# Antibody Fv mutations against an HTH araC/xylS-type domain

The target is an HTH araC/xylS-type domain-containing protein from the Bacteroidota/Chlorobiota group.

Target sequence: MTIYQAEINRIKRNCYSNKSRINTVVEARRSIEHSFDKALTLNLLSHHCFTSKYHLLRLFKRYYGQTPTQYLTEKRISIAKELLTNGYNVTDTCYEIGIESPSSFSTLFKMHTGVTPSQ

Starting Fv, numbered sequentially along each chain: VH: DVQLQESGPSLVKPSQTLSLTCSVTGDSITSNYWSWIRKFPGNRLEYMGYVIDPSSSNYNPSLKSRISITRDTSKNQYYLDLNSVTTEDTATYYCANLTLEYWGQGTLVTVSA VL: DIVLTQSPATLSVTPGNSVSLSCRASQSIEDDLHWYQQKSHESPRLLIKYADTLESGIPSRFRGRGRGTRFRLSINSVETEDFGMYFCQQDYSEISTFGGGTKLEIK

Here is the predicted structure of the unmutated complex.
């Protein structure tokens, strides 16, 4: 076993400690913050963080108080508010935040803000 | 705020499929993840399984291929189907979120000829 | 499978006295152990998450502790509303398991 392989095995063992659990959710949060405008799925997040969907969901909710999907949606809506205030129309705002359907965006925006994007 | 309500038959005959619905109010079904639990006579609780999204579910091995948990986002509901039931499947069935913070009221299902 | 063994099966207590309930896991589950109360004709109610974290709205007379394989739930100065069933639950594995329960009843 090489020194490199020993370090990889040590890192893998740390994935099952409390510090590793925290690092897993921090990496998932960073992925959402940097890639909210892309087709970011739970599959991709769990693969990137070297964990199952089940563990990612449970750990993320434990440390951030919400699911990864809830966090992603709130990030997207937050950016959408800024874009609309800066004069973007609804269609352009949708594409900037990674939502393909303006109607789906309008529903989601109203659900989280209480008003439609046109308001 | 989040409320879960089970619905379905209270009596099912042996060899039939037990089908239950959980209606979710106060949140979107896509904002959380969902489980089924049952309580047998004698106060034994059994975790049956969960659904995350249409391609992701996991089931208690004791139920093998008899169980299916699915969801319908347009109705804000998720479902339990348990095939080929026997009298040993008589229990109170609960829906709950994945982390078991929110529970339905429970529905008693009796399997009897 | 991860087996949770609760003891005792039944506790008889006079209101005002304190009790402690035990839950033992067949392998280490770190702090992925949760406690529930269930009264007759009611759904289970989450009391304690992650061994020691009191759920919102639960009275401070409830306390949890433990890590690894041994866990306890303590109730200081039991009140009449506290009688019922108590279950421990682990979600360390993807398919959760429950303990057999402890019945808390009036002496």
């Amino acid at each position: 076993m090489t020194i490199y392989q020993a370090e990889i095995n040590r890192i893998k063992r740390n994935c099952y400690s409390n510090k590793s659990r925290i690092n897993t959710v921090v990496e998932a949060r960073r992925s959402i913050e940097h890639s909210f405008d892309k087709a970011l799925t739970l599959n991709l997040l769990s693969h990137h963080c070297f964990t199952s969907k089940y563990h990612l969901l449970r750990l993320f909710k434990r440390y951030y108080g919400q699911t990864p999907t809830q966090y992603l949606t709130e990030k997207r809506i937050s950016i959408a508010k800024e874009l609309l205030t800066n004069g973007y129309n609804v269609t352009d705002t949708c594409y900037e935040i990674g939502i393909e359907s303006p109607s789906s965006f309008s529903t989601l925006f109203k659900m989280h803000t209480g008003v439609t994007p046109s308001q | 705020d989040v409320q879960l309500q089970e619905s379905g038959p209270s009596l099912v005959k042996p060899s039939q499929t037990l089908s239950l619905t959980c209606s979710v109010t106060g949140d979107s079904i896509t904002s959380n993840y969902w489980s089924w639990i049952r309580k047998f006579p004698g106060n034994r609780l059994e975790y049956m399984g969960y659904v995350i999204d249409p391609s992701s579910s996991n089931y208690n091995p004791s139920l093998k291929s008899r169980i299916s948990i699915t969801r319908d986002t347009s109705k804000n509901q998720y479902y339990l189907d348990l095939n080929s039931v026997t009298t040993e499947d008589t229990a109170t069935y609960y829906c709950a979120n994945l982390t078991l913070e929110y529970w339905g009221q429970g529905t008693l299902v009796t399997v009897s000829a | 499978d991860i087996v949770l063994t609760q003891s005792p099966a039944t506790l008889s207590v006079t209101p005002g006295n304190s009790v402690s309930l035990s839950c033992r896991a067949s392998q280490s589950i770190e702090d992925d152990l949760h406690w529930y109360q269930q009264k007759s004709h009611e759904s289970p109610r989450l009391l304690i998450k992650y061994a020691d974290t009191l759920e919102s709205g639960i009275p401070s007379r409830f306390r949890g502790r433990g890590r690894g394989t041994r866990f306890r739930l303590s109730i200081n100065s039991v009140e009449t509303e506290d009688f019922g069933m108590y279950f421990c639950q682990q979600d360390y594995s993807e398919i959760s398991t429950f303990g057999g329960g402890t019945k808390l009843e009036i002496k």

All structures and binding outcomes here are computed, and none has been checked by experiment.

## Round 1: heavy S28L and S55Y, light Y50F

The binder bearing these mutations is predicted to bind far worse than the baseline, the starting Fv. Heavy Ser28 (CDR-H1) and Ser55 (CDR-H2) originally graze target Met111 and Lys53, while light Tyr50 (CDR-L2) rests against target Arg62. The variant cannot be placed reliably, so the added bulk and the lost hydroxyls remain equally possible causes.

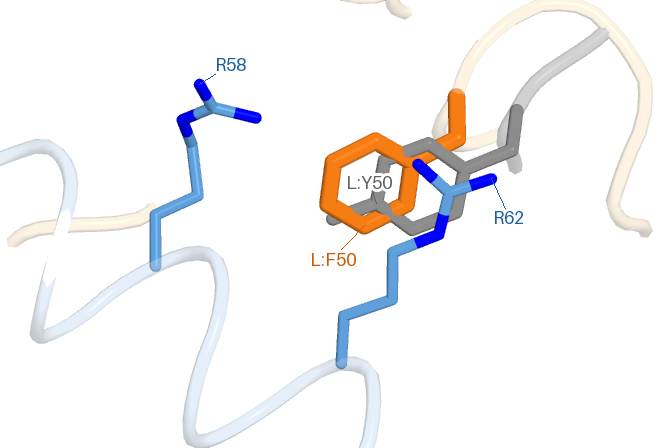
Light Y50F near target Arg58 and Arg62, with the old side chain gray, the new one orange and target residues blue. Only one of the repeated predictions is pictured each time, with dashes for its possible hydrogen bonds; the text counts only contacts that most of the models share.

## Round 2: heavy I52L, D53L and S56D

This variant shows sharply reduced predicted binding. In the baseline, these CDR-H2 residues surround target Lys53: Ile52 lies against it and target Leu57, Asp53 forms a salt bridge, and Ser56 a hydrogen bond. Leucine cannot keep that salt bridge, a plausible cost, though no dependable pose is available to confirm it.

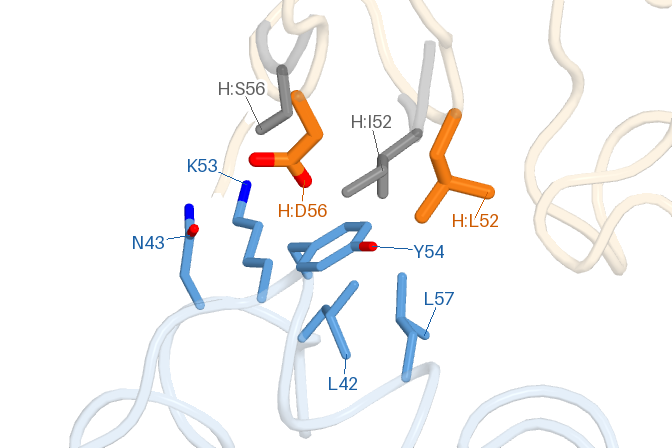
Heavy I52L and S56D, laid onto the baseline pose near target Lys53, Tyr54 and Leu57.

## Round 3: heavy S31N, light Y50V

If these mutations are introduced, the predicted verdict is impaired binding. Heavy Ser31 (CDR-H1) hydrogen-bonds through its backbone to target Thr67 and Gln70, which asparagine could also do. Valine, however, offers target Arg62 much less surface than the light Tyr50 ring. The new pose is uncertain, and neither mutation can be singled out.

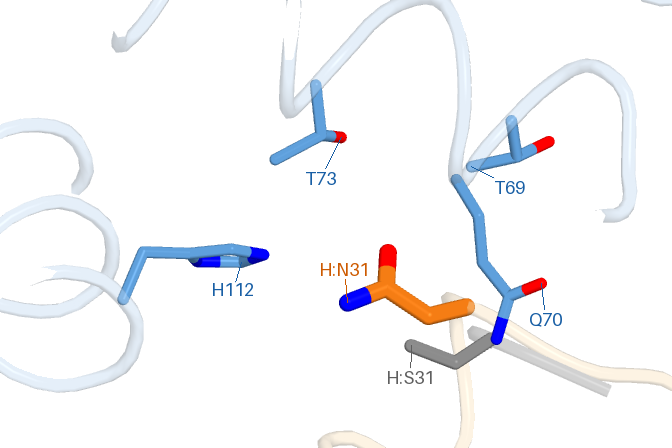
Heavy S31N near target Thr69, Gln70, Thr73 and His112.

## Round 4: heavy S31A and Y33H, light E94F

The binder with these mutations is expected to hold the target far less well than the baseline. Heavy Tyr33 (CDR-H1) contacts target Leu57 and Thr67 and hydrogen-bonds to Thr69. Light Glu94 (CDR-L3) lies against target Tyr54 and hydrogen-bonds to Ser52, a bond phenylalanine cannot make. With no trustworthy pose, the cause stays unresolved.

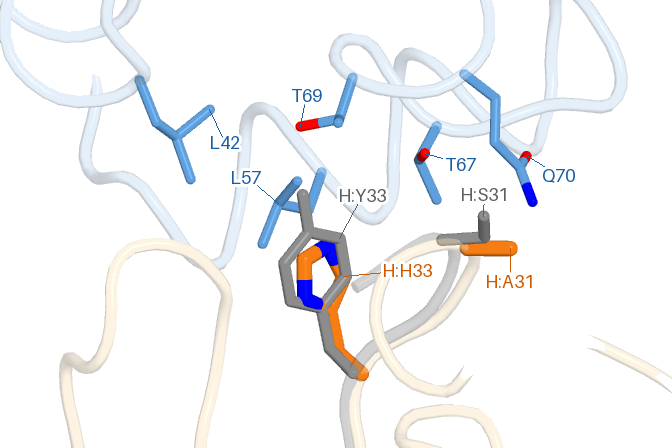
Heavy Y33H and S31A, laid onto the baseline pose near target Leu57, Thr67 and Thr69.

## Round 5: heavy N32D, light D31E and Y92K

This variant shows improved predicted binding and becomes the baseline. Heavy Asn32 (CDR-H1) only brushes target Gln70, whereas Asp32 forms a salt bridge with target Lys61. Light Glu31 (CDR-L1) keeps the bridges to target Arg21 and Arg62, and its longer side chain also lies along Arg62. Light Lys92 (CDR-L3) replaces a marginal tyrosine contact with a positive charge near target Arg21, normally unfavorable. The added salt bridge may explain the gain, but it is not tested alone.

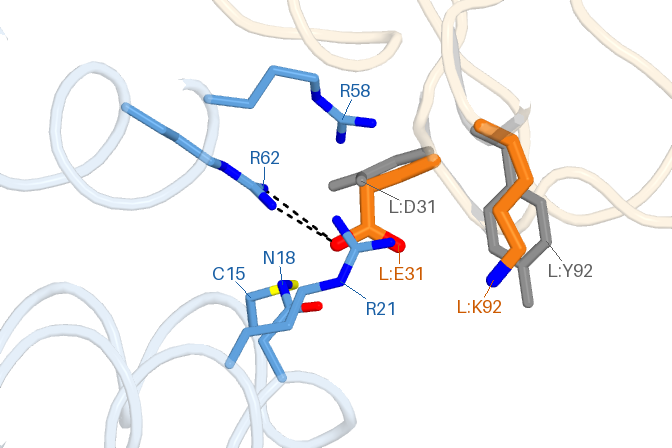
Light D31E and Y92K near target Arg21, Arg58 and Arg62.

## Round 6: light E31D

If light E31D is introduced, the prediction is essentially no change, and the baseline keeps Glu31. Aspartate gives up the extra packing against target Arg62 but retains the salt bridges to Arg21 and Arg62. Either acid appears to serve, suggesting that the previous gain comes mainly from the other two mutations.

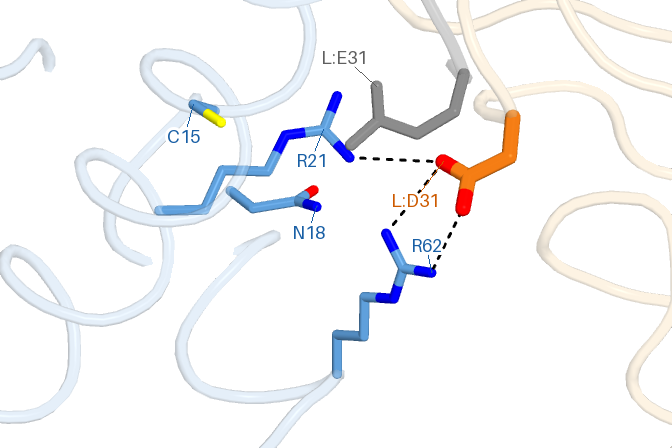
Light E31D near target Arg21 and Arg62.

## Round 7: heavy D27N and S31G

The binder bearing this CDR-H1 pair is predicted to bind about as well as the baseline, which is retained. Heavy Asn27 loses the hydrogen bond from Asp27 to target Gln70. Heavy Gly31 also releases Gln70 but keeps the backbone bond to target Thr67. These Gln70 contacts therefore seem dispensable.

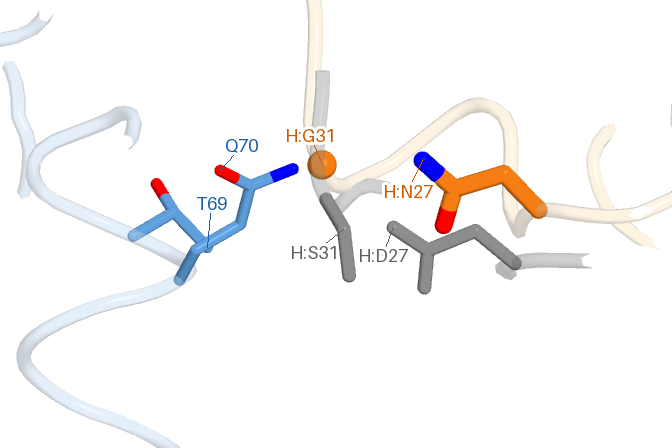
Heavy S31G and D27N near target Thr69 and Gln70.

## Round 8: heavy Y33D, light D32W

This variant shows reduced predicted binding. Light Trp32 (CDR-L1) leans against target Arg58 and Leu59 but forfeits the salt bridges from Asp32 to Arg21 and Arg58. Heavy Asp33 hardly reaches target Leu57, where tyrosine contacted both Leu42 and Leu57. The bridge from heavy Asp53 to target Lys53 also disappears. Lost charge pairing is a likely contributor.

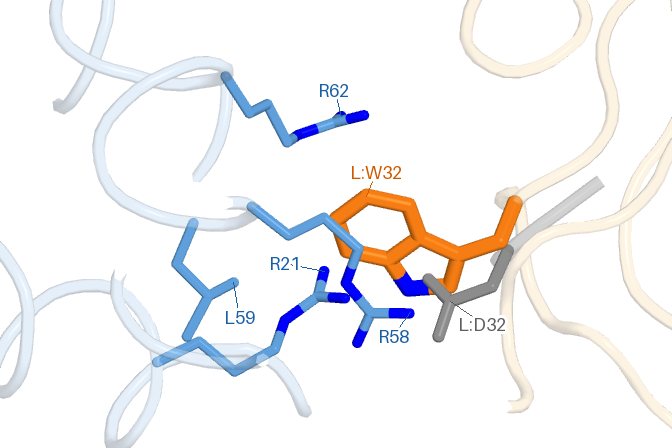
Light D32W near target Arg21, Arg58, Leu59 and Arg62.

## Round 9: light D32K and D91V

If these mutations are introduced, the predicted verdict is severe impairment. Light Asp32 and Asp91 (CDR-L3) both pair with target Arg58, and Asp32 also with Arg21. The variant has no reliable pose, but removing both acids and placing a lysine beside these arginines probably turns attraction into repulsion.

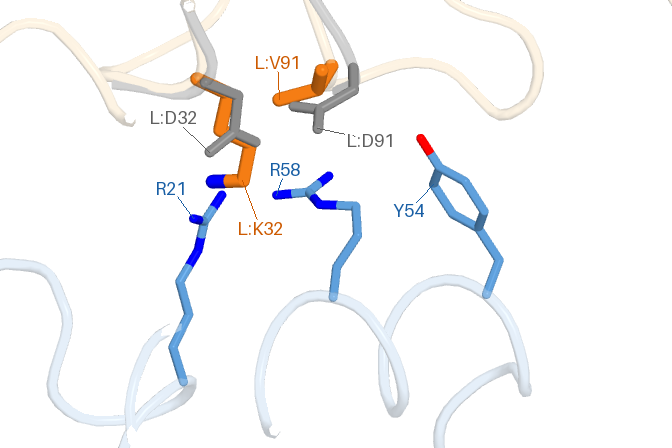
Light D32K and D91V, laid onto the baseline pose near target Arg21, Tyr54 and Arg58.

## Round 10: heavy D32N and L98Q, light K92E

The binder carrying these mutations is modelled as binding far worse than the baseline, and its placement is uncertain. Heavy Asn32 cannot keep the salt bridge to target Lys61, and heavy Gln98 (CDR-H3) puts a polar group where leucine meets target Tyr54 and Leu57. Light Glu92 should relieve the charge conflict with target Arg21, but any benefit is hidden in this combination.

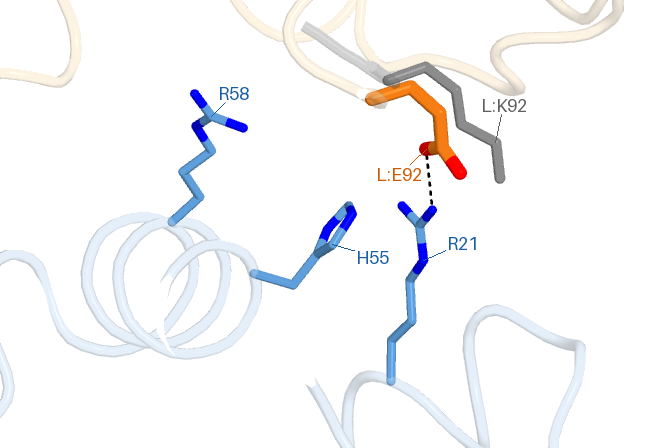
Light K92E near target Arg21, His55 and Arg58.

## Round 11: heavy S31Y and S56D

This variant shows improved predicted binding and becomes the baseline. Heavy Tyr31 keeps the backbone bond to target Thr67, spreads across Thr69, Gln70, Thr73 and His112, and hydrogen-bonds to His112, covering much more surface than serine. Heavy Asp56 turns a hydrogen bond to target Lys53 into a salt bridge. Either could contribute, and S56D alone seems unlikely to explain round 2.

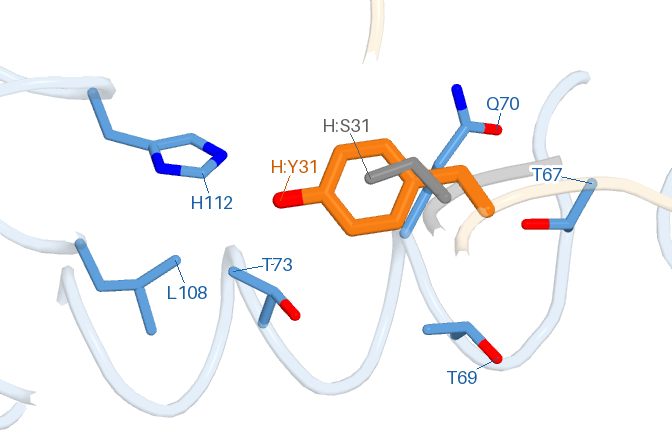
Heavy S31Y near target Thr67, Thr69, Gln70, Thr73 and His112.

## Round 12: light Y50Q and S93H

If these mutations are introduced, the prediction is a large loss of binding. The pose shifts: light Gln50 leaves target Arg62 to contact Arg58 and hydrogen-bond to His55. Light His93 (CDR-L3) makes no stable contact, whereas serine's backbone bonded to target Tyr54. Heavy Tyr31 also loses target Thr69. The new contacts apparently do not compensate for the original arrangement.

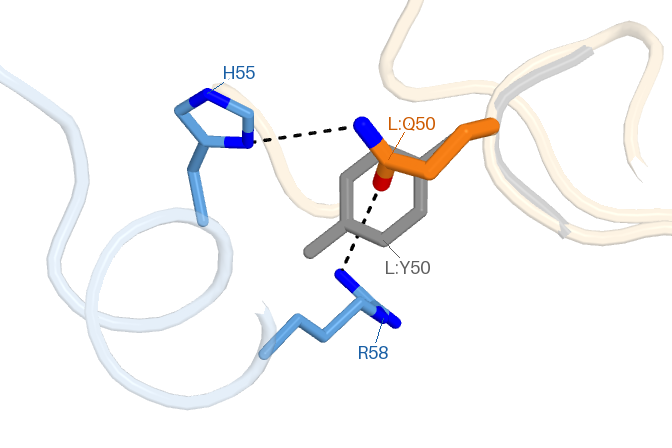
Light Y50Q near target His55 and Arg58, with the old binder laid onto the new pose.

## Round 13: heavy E101D, light D32W

The binder bearing this pair is predicted to bind worse than the baseline. Heavy Asp101 (CDR-H3) preserves the salt bridge to target Lys61. Light Trp32 contacts target Arg58, Leu59 and Arg62 but again sacrifices the bridges to Arg21 and Arg58. Together with round 8, this suggests that an aromatic ring cannot replace the acid here.

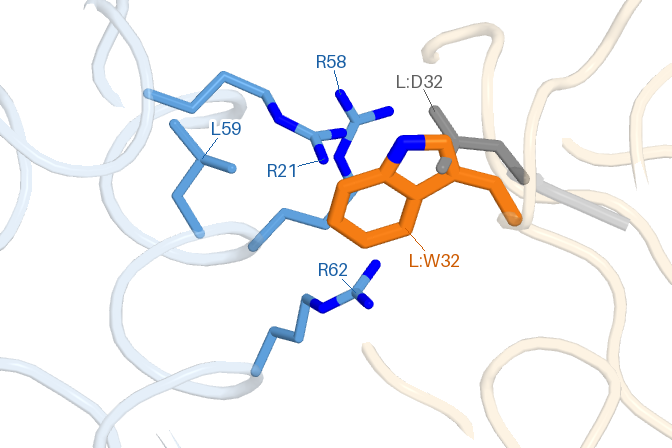
Light D32W near target Arg21, Arg58, Leu59 and Arg62.

## Round 14: heavy T99V

The T99V variant shows about the same predicted binding and is not carried forward. In CDR-H3, valine trades threonine's hydrogen bond to target Lys61 for nonpolar contact with Arg58. Heavy Leu98 regains contact with target Leu57, while heavy Tyr31 loses its hydrogen bond to target His112. These exchanges appear to balance.

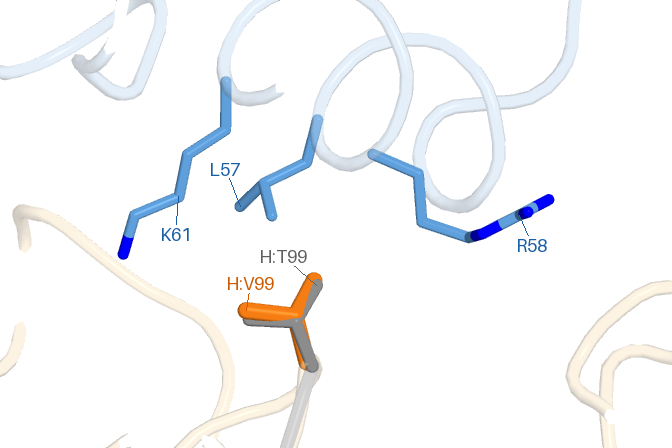
Heavy T99V near target Leu57, Arg58 and Lys61.

## Round 15: heavy T99L, light E30I

If these mutations are introduced, the predicted verdict is impairment. Heavy Leu99 lies against target Arg58 and Lys61 without threonine's hydrogen bond. Light Ile30 (CDR-L1) loses the salt bridge from Glu30 to target Arg21, and neighboring light Glu31 loses its own. Since valine is tolerated at heavy position 99, the uncoupling of Arg21 is the likelier cause, although leucine's bulk may matter.

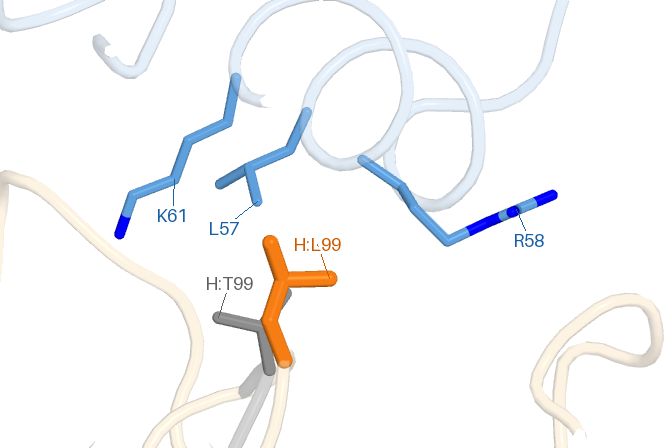
Heavy T99L near target Leu57, Arg58 and Lys61.

## Round 16: light S93Y

The binder bearing light S93Y is expected to bind about as well as the baseline, which keeps serine. Tyrosine finds no lasting contact, the backbone bond to target Tyr54 is lost, and light Glu94 no longer bonds to target Ser52. This tolerance hints that Y50Q is the more damaging mutation in round 12.

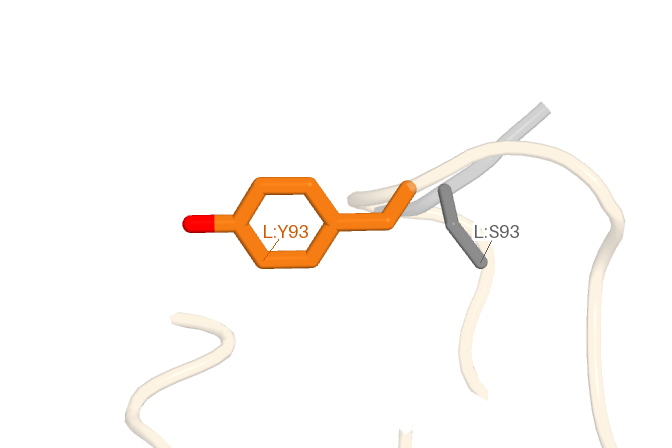
Light S93Y, with no target residue close enough to be drawn.

## Round 17: heavy Y31D

The Y31D variant shows reduced predicted binding. Aspartate retains the backbone bond to target Thr67 and contact with Gln70, but no longer reaches Thr69, Thr73 or His112. This single mutation supports a role for the ring's broad coverage, which small residues at this position cannot supply.

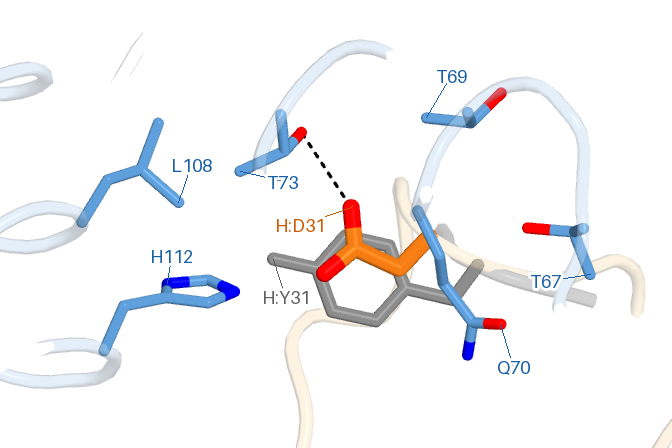
Heavy Y31D near target Thr67, Thr69, Gln70, Thr73 and His112.

## Round 18: heavy Y33G

If heavy Y33G is introduced, the predicted verdict is improvement, and the variant becomes the baseline. Glycine gives up tyrosine's contacts with target Leu42 and Lys53 and scarcely meets Leu57. Heavy Ile52 now contacts target Tyr54 and Leu57, and heavy Ser55 hydrogen-bonds to target Lys53, although heavy Asp56 loses its salt bridge. Removing the ring may let CDR-H2 settle closer. Histidine and aspartate appear here only alongside other mutations, so their individual effects are unknown.

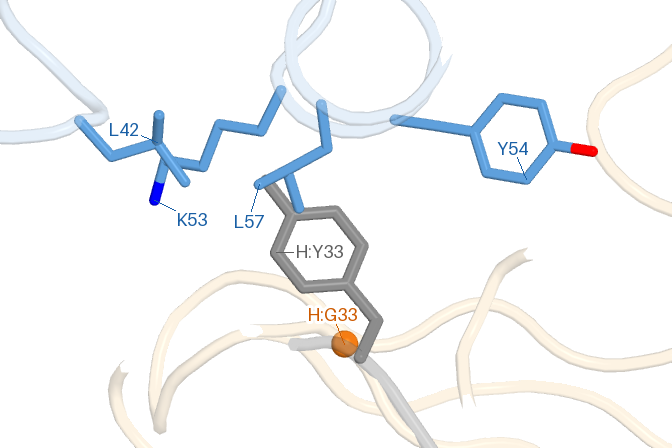
Heavy Y33G near target Leu42, Lys53, Tyr54 and Leu57.

## Final design

The best design combines heavy S31Y, N32D, Y33G and S56D with light D31E and Y92K. It is predicted to bind far better than the starting Fv, with a confidently modelled interface.

Final sequence: VH: DVQLQESGPSLVKPSQTLSLTCSVTGDSITYDGWSWIRKFPGNRLEYMGYVIDPSDSNYNPSLKSRISITRDTSKNQYYLDLNSVTTEDTATYYCANLTLEYWGQGTLVTVSA VL: DIVLTQSPATLSVTPGNSVSLSCRASQSIEEDLHWYQQKSHESPRLLIKYADTLESGIPSRFRGRGRGTRFRLSINSVETEDFGMYFCQQDKSEISTFGGGTKLEIK

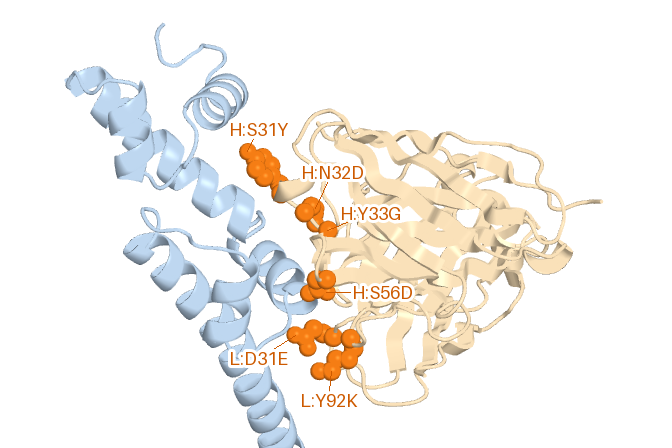
The final complex, with the target pale blue, the binder pale orange and side chains that differ from the start as orange spheres.

## What the predictions favor

The predictions favor acids facing the target's basic residues. Light Glu30, Glu31, Asp32 and Asp91 engage target Arg21, Arg58 and Arg62, heavy Asp32 and Glu101 pair with target Lys61, and heavy Asp53 pairs with target Lys53. At light position 31, charge seems to matter more than length.

They also favor nonpolar contact with target Tyr54 and Leu57 through heavy Tyr50, Ile52 and Leu98, and a tyrosine at heavy position 31 covering the target surface from Thr69 to His112. Glycine is preferred to tyrosine at heavy position 33. Heavy position 99 accepts threonine or valine, and light position 93 serine or tyrosine.

Changes to avoid include shrinking heavy Tyr31 to aspartate, replacing the salt-bridging acids with hydrophobic or basic residues, and substituting light Tyr50 beside target Arg62. The last two cautions rest on combined mutations, so they are less certain for any single position.